# Reading a minibinder interface on a DUF6985 protein

The surface this binder covers spans strands, loops and short stretches of helix, where hydrophobic side chains lie among acidic and basic ones. It belongs to a DUF6985 domain-containing protein from Bacillota.

Target sequence: MKMINDDLFGKLEYKNNFWRGKTTIRMFESKKEIRLSVDAHEDADFSKIQKEAFQNFIDNMEDIINEAEKQVYEYYEDNYEEYRDMLGNKLEADNFAPKIETIPELKKLVKPTELIVRRVRKNGKRRLGLICDVSWDIEDGLGIKIENEIVEEVGYQDIVL

The starting design is a helical minibinder of 89 residues: GVSPELLARHETSRQRNKALLLQAWAIGDPALSPEQLEELIDSLRTTARLNRRVAAGRGVSPGDRHFYRRSANHYEFSAEYFADILAAQ

All structures and outcomes here are computed rather than measured, with each effect judged by comparing modelled interfaces.

## Arg14Glu

Q: What happens when Arg14Glu reverses a charge in the binder's first helix?

A: Predicted affinity is far lower than for the starting design. Arg14 forms a salt bridge with target Glu139, whereas the variant cannot be placed reliably on the target. Glutamate probably turns that attraction into repulsion.

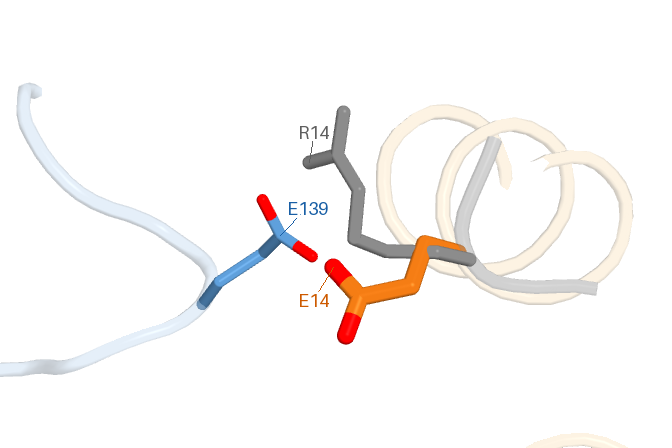
Arg14Glu overlaid on the earlier pose near target Glu139, with the old side chain gray, the new one orange and target residues blue. Throughout, dashed lines are the polar contacts of just the one model drawn; a bond that most other predictions lack is treated as absent in the text.

## Leu22Tyr and Phe77Val

Q: How does the starting design respond to Leu22Tyr in helix 1 and Phe77Val in helix 3?

A: Predicted binding is essentially unchanged. Tyr22 keeps leucine's contacts with target Phe96 and Ile138 and also reaches Leu87, while position 77 trades target Leu161 for Glu114. The swaps may be neutral or may cancel, and neither is kept.

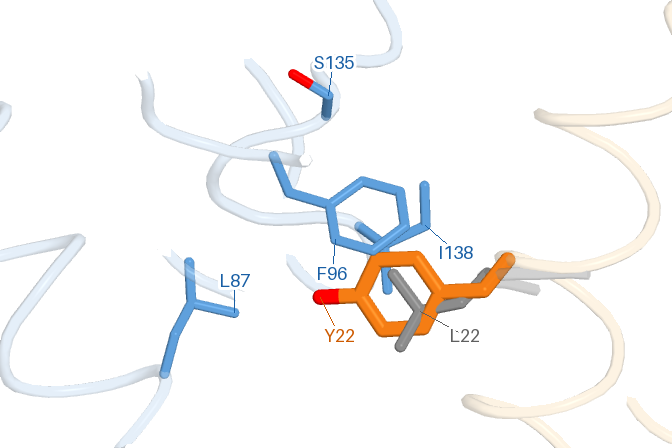
Leu22Tyr with target Leu87, Phe96, Ser135 and Ile138.

## Trp25Gln and Phe77Tyr

Q: What if Trp25Gln and Phe77Tyr make two aromatic sites more polar?

A: The pair is predicted to be highly damaging. Trp25, in helix 1, lies against a broad target patch including Phe96, Leu109, Lys111 and Val134, and the variant has no dependable binding position. Losing the large ring is a plausible cause, though this design cannot separate the swaps.

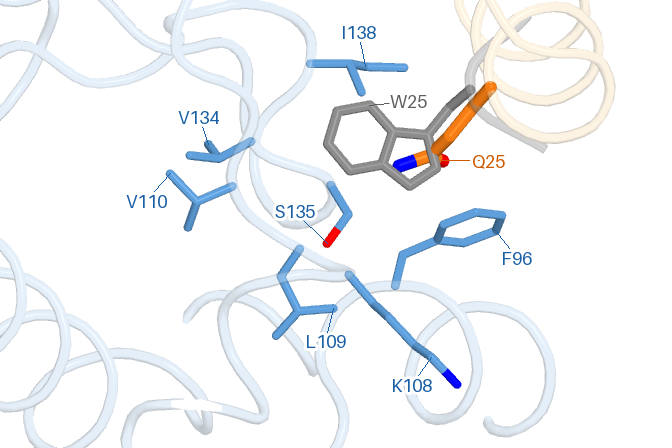
Trp25Gln with target Phe96, Leu109, Val134 and Ile138.

## Trp25Asp

Q: What does Trp25Asp do on its own?

A: Predicted binding is greatly reduced, and the binder's placement is again uncertain. A short, charged aspartate presumably cannot cover the nonpolar surface under tryptophan's ring.

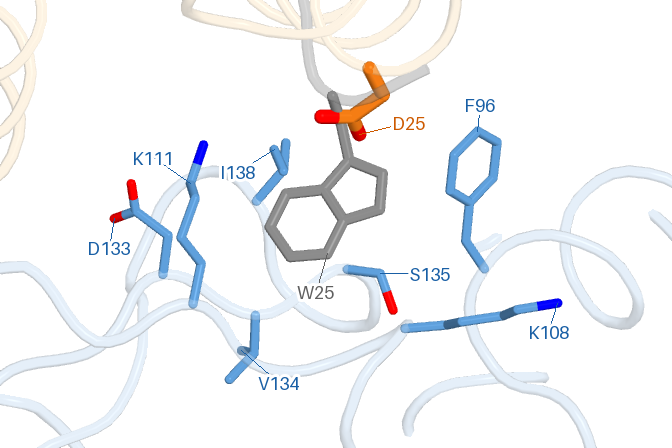
Trp25Asp overlaid on the earlier pose, with target Phe96, Lys111, Asp133 and Val134.

## Arg14Ala and Glu80His

Q: How do Arg14Ala and Glu80His, which replace two charged residues, affect the complex?

A: They are predicted to destabilize it severely. Arg14 pairs with target Glu139, while Glu80 in helix 3 pairs with target Arg20 and hydrogen-bonds to Asn16. No clear binding arrangement emerges without them, and either loss could be responsible.

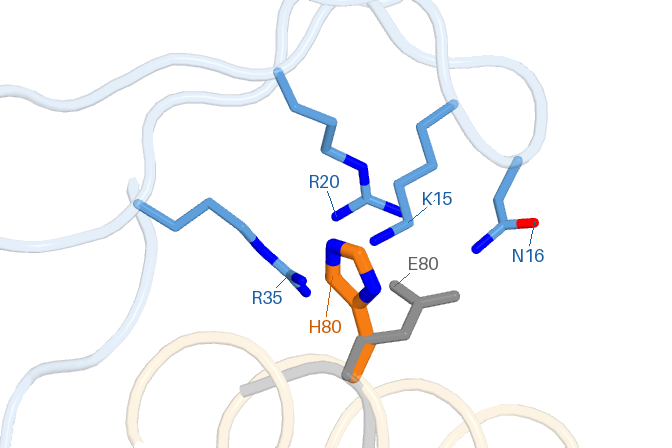
Glu80His overlaid on the earlier pose, with target Lys15, Asn16, Arg20 and Arg35.

## Glu80Arg

Q: And if Glu80Arg is the only swap?

A: Predicted affinity is much lower, so the starting design remains the best so far. The variant's position on the target is unresolved, but a positive side chain would probably repel target Arg20, glutamate's former partner.

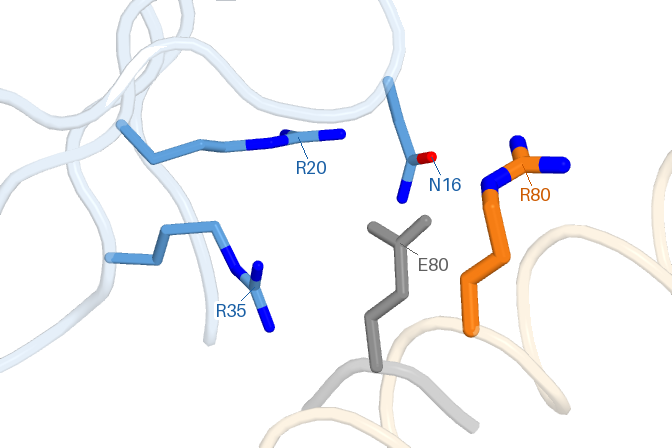
Glu80Arg with target Asn16, Arg20 and Arg35.

## Leu21Phe and Phe82Tyr

Q: What comes of adding a ring to helix 1 with Leu21Phe and a hydroxyl to helix 3 with Phe82Tyr?

A: Predicted binding is improved, and both swaps are carried forward. Phe21 rests on target Ile138 as leucine does. Tyr82 hydrogen-bonds to target Lys111, where phenylalanine has no lasting contact. Binder Lys18 also shifts from target Glu139 to Glu92 and the Leu87 backbone. These polar links may help, but neither swap can take sole credit.

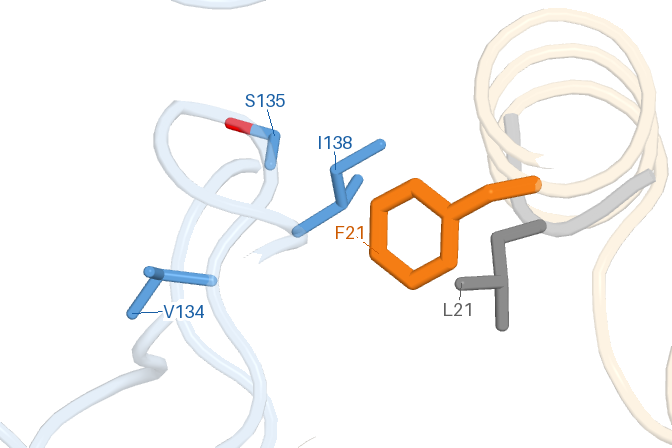
Leu21Phe with target Val134, Ser135 and Ile138.

## Arg14Glu alongside Phe21 and Tyr82

Q: How does Arg14Glu fare in this new background?

A: It is inferior by the score to the best design so far. This time the model places Glu14 close to target Glu139, with like charges replacing the salt bridge, which supports repulsion as the explanation.

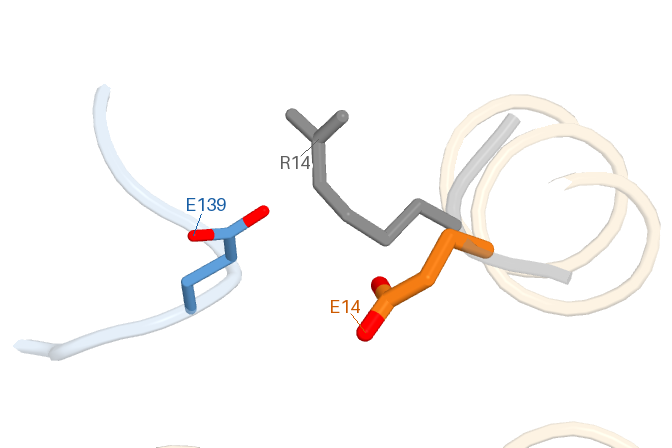
Arg14Glu with target Glu139.

## Asn73Trp and Glu80Asp

Q: What follows when Asn73Trp adds bulk to helix 3 and Glu80Asp shortens its acid?

A: The pair is predicted to be tolerated, with no clear gain, and is not kept. Asn73 only grazes target Gln157, while Trp73 leans on target Leu161. Asp80 retains the salt bridge to target Arg20 but loses the one to Arg35 and the hydrogen bond to Asn16. Keeping the negative charge may be enough here.

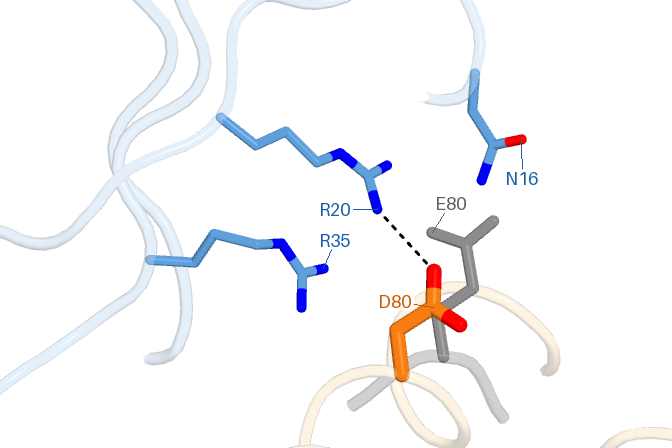
Glu80Asp with target Asn16, Arg20 and Arg35.

## Phe21Leu and His74Ser

Q: What if Phe21Leu restores leucine while His74Ser trims helix 3?

A: Predicted affinity is about the same, and neither swap is adopted. Ser74 gives up histidine's hydrogen bonds to target Asp133 and the Ile138 backbone, while Leu21 touches target Glu139 as well as Ile138. Histidine's many contacts may be worth less than they appear.

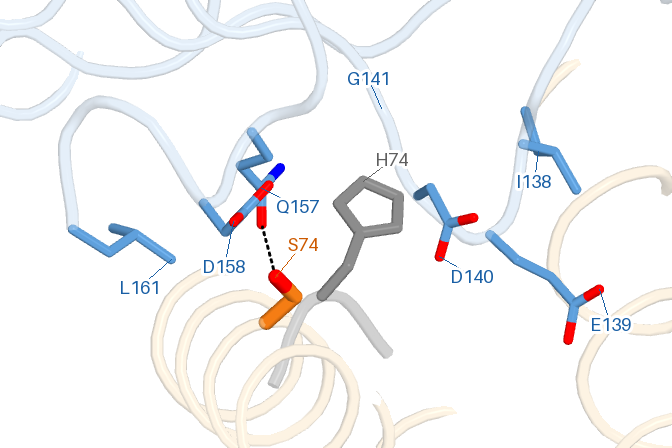
His74Ser with target Ile138, Glu139, Asp140 and Gln157.

## Tyr75Arg

Q: What is the effect of a positive charge in helix 3, introduced by Tyr75Arg?

A: Predicted affinity is higher, making this the best design so far. Tyrosine merely lies against target Glu139, whereas arginine forms a salt bridge with it, probably a better match for this acidic loop. Hydrogen bonds also appear from binder Ser71 to target Glu139 and from binder Tyr81 to target Lys32.

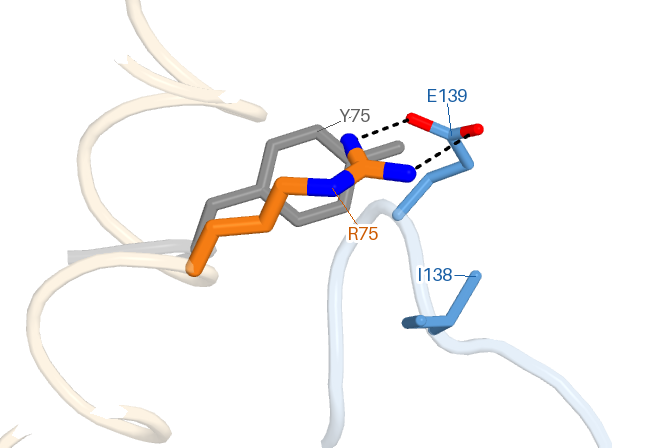
Tyr75Arg with target Ile138 and Glu139.

## Phe21Tyr and Ser78Leu

Q: Phe21Tyr adds a hydroxyl and Ser78Leu removes one. What is the net result?

A: Predicted binding is reduced. Tyr21 stays on target Ile138 and gains a hydrogen bond to the Val134 backbone. In helix 3, Leu78 replaces serine's hydrogen bond to target Asp133 with a nonpolar contact. Covering that acid without a polar partner may be costly, although neither swap is tested alone.

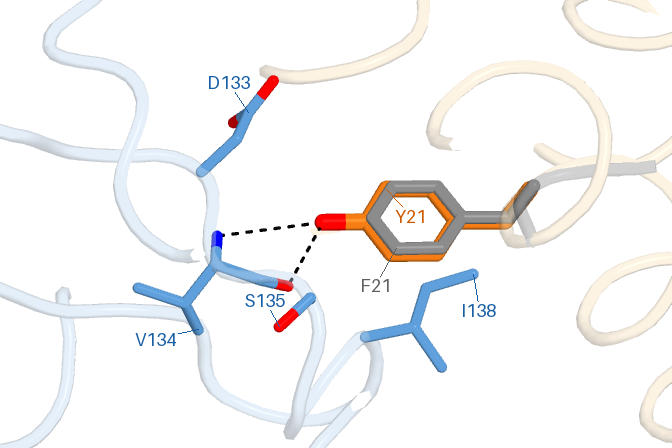
Phe21Tyr with target Asp133, Val134, Ser135 and Ile138.

## Phe21His and Asp29Gly

Q: How does Phe21His combine with Asp29Gly in the loop after helix 1?

A: This design is far inferior by the score. His21 still meets target Ile138, but Gly29 loses aspartate's salt bridges to target Lys32 and Lys111. The missing charge, a looser loop or the more polar ring could each contribute.

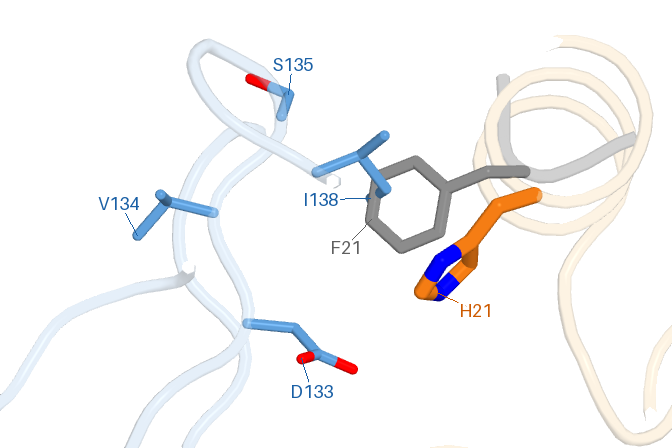
Phe21His with target Asp133, Val134, Ser135 and Ile138.

## Tyr81Thr and Tyr82Asn

Q: What happens when Tyr81Thr and Tyr82Asn put smaller polar residues late in helix 3?

A: Together they are predicted to destabilize the complex. Thr81 keeps contact with target Thr113 but loses Lys32 and Lys111, and Asn82 lacks tyrosine's hydrogen bond to target Lys111. Both side chains seem too short to reach the lysines.

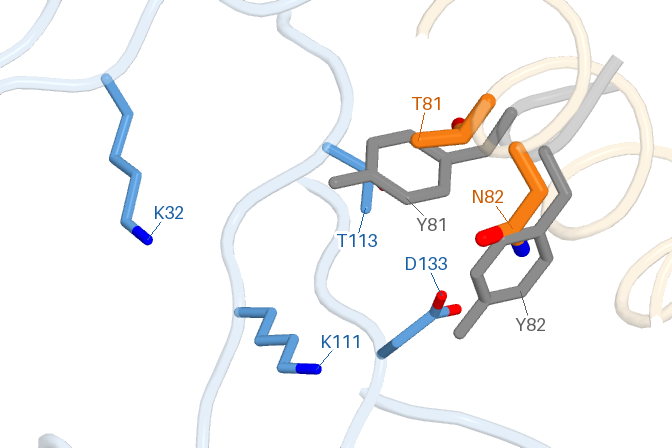
Tyr81Thr and Tyr82Asn with target Lys32, Lys111, Thr113 and Asp133.

## Phe67Ala and His74Ala

Q: What about removing two other helix 3 rings with Phe67Ala and His74Ala?

A: The combination is predicted to be advantageous and becomes the best design so far. Phe67 only brushes the target, and Ala67 makes no persistent contact. His74 touches the target from Ile138 to Gly141 and at Gln157, while Ala74 meets just Asp140. Binder Phe21 gains a contact with target Asp133, but the contacts do not readily explain the improvement.

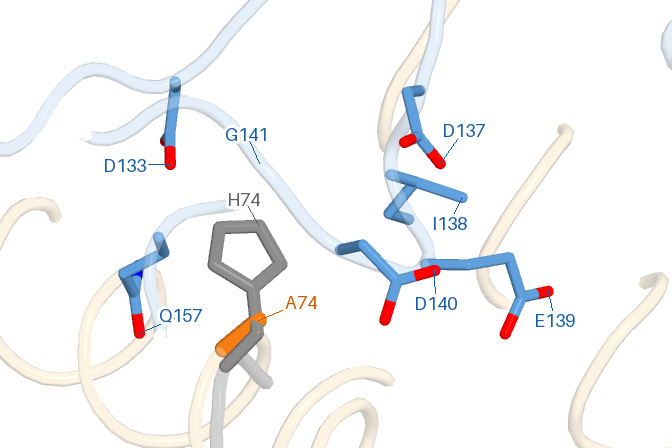
His74Ala with target Ile138, Glu139, Asp140, Gly141 and Gln157.

## Phe77Trp

Q: How does a larger ring fare, with Phe77Trp?

A: Predicted affinity is lower. Trp77 keeps phenylalanine's contacts with target Glu114, Ile131, Gln157 and Leu161, adding Phe18, Ile116 and a hydrogen bond to Glu114. However, binder Tyr81 loses its hold on target Lys32, so the extra bulk may disturb the neighbouring fit.

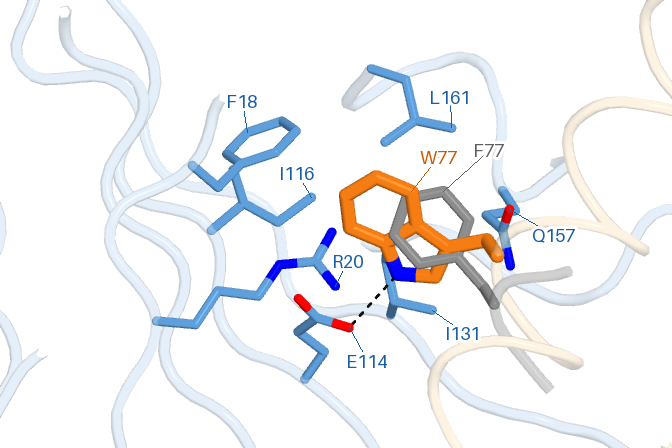
Phe77Trp with target Phe18, Glu114, Ile116, Ile131 and Leu161.

## Asn17Met and Arg70Thr

Q: What do Asn17Met in helix 1 and Arg70Thr in helix 3 do together?

A: Predicted binding is sharply reduced. Position 17 hardly reaches the target in either form. Arg70 forms a salt bridge with target Asp140 and lies against Tyr156 and Asp158, while threonine retains only the Asp158 contact. That loss is the likelier cause, though it is not isolated.

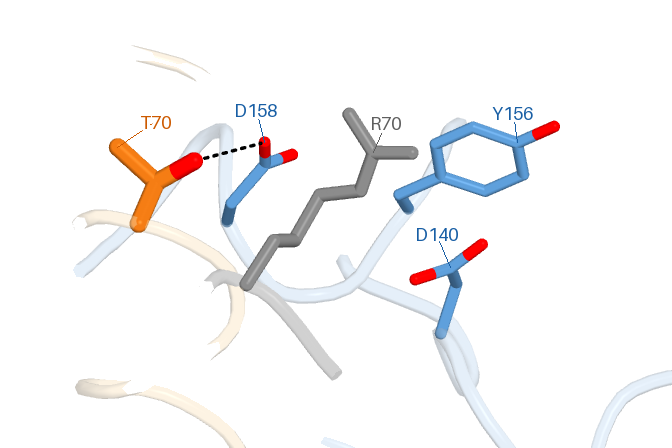
Arg70Thr with target Asp140, Tyr156 and Asp158.

## What this target wants

The best design overall carries Leu21Phe, Phe67Ala, His74Ala, Tyr75Arg and Phe82Tyr, and its predicted affinity is far higher than the starting design's.

Final sequence: GVSPELLARHETSRQRNKALFLQAWAIGDPALSPEQLEELIDSLRTTARLNRRVAAGRGVSPGDRHAYRRSANAREFSAEYYADILAAQ

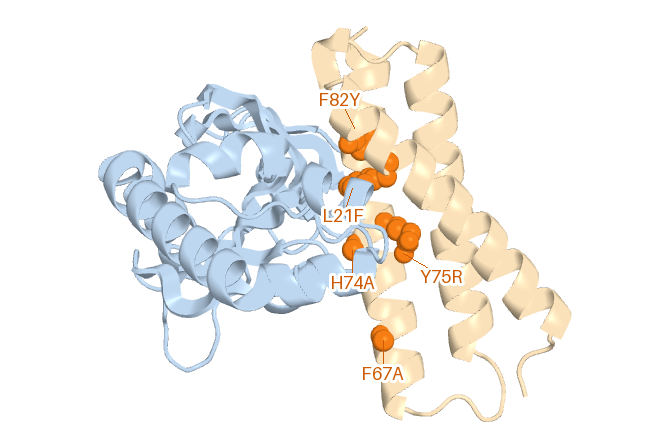
The final complex, with the target pale blue, the binder pale orange and side chains that differ from the start as orange spheres.

The predictions favor matching charge region by region. Binder Arg14, Arg70 and Arg75 face the target's acidic Glu139 and Asp140. Binder Asp29 pairs with target Lys111, and an acid at binder position 80 pairs with target Arg20.

They also favor Trp25 as the binder's broad packing anchor, supported by hydrophobic residues at 21 and 77. In the preferred combination, binder Ser78, Tyr81 and Tyr82 supply hydrogen bonds, while positions 67 and 74 can be small.

The predictions argue against reversing the binder's charge at 14 or 80, replacing Trp25 with a smaller polar residue, or enlarging Phe77 to tryptophan. On the less certain evidence of paired swaps, they also discourage removing the charges at 29 and 70, putting leucine at 78, or shortening both tyrosines at 81 and 82.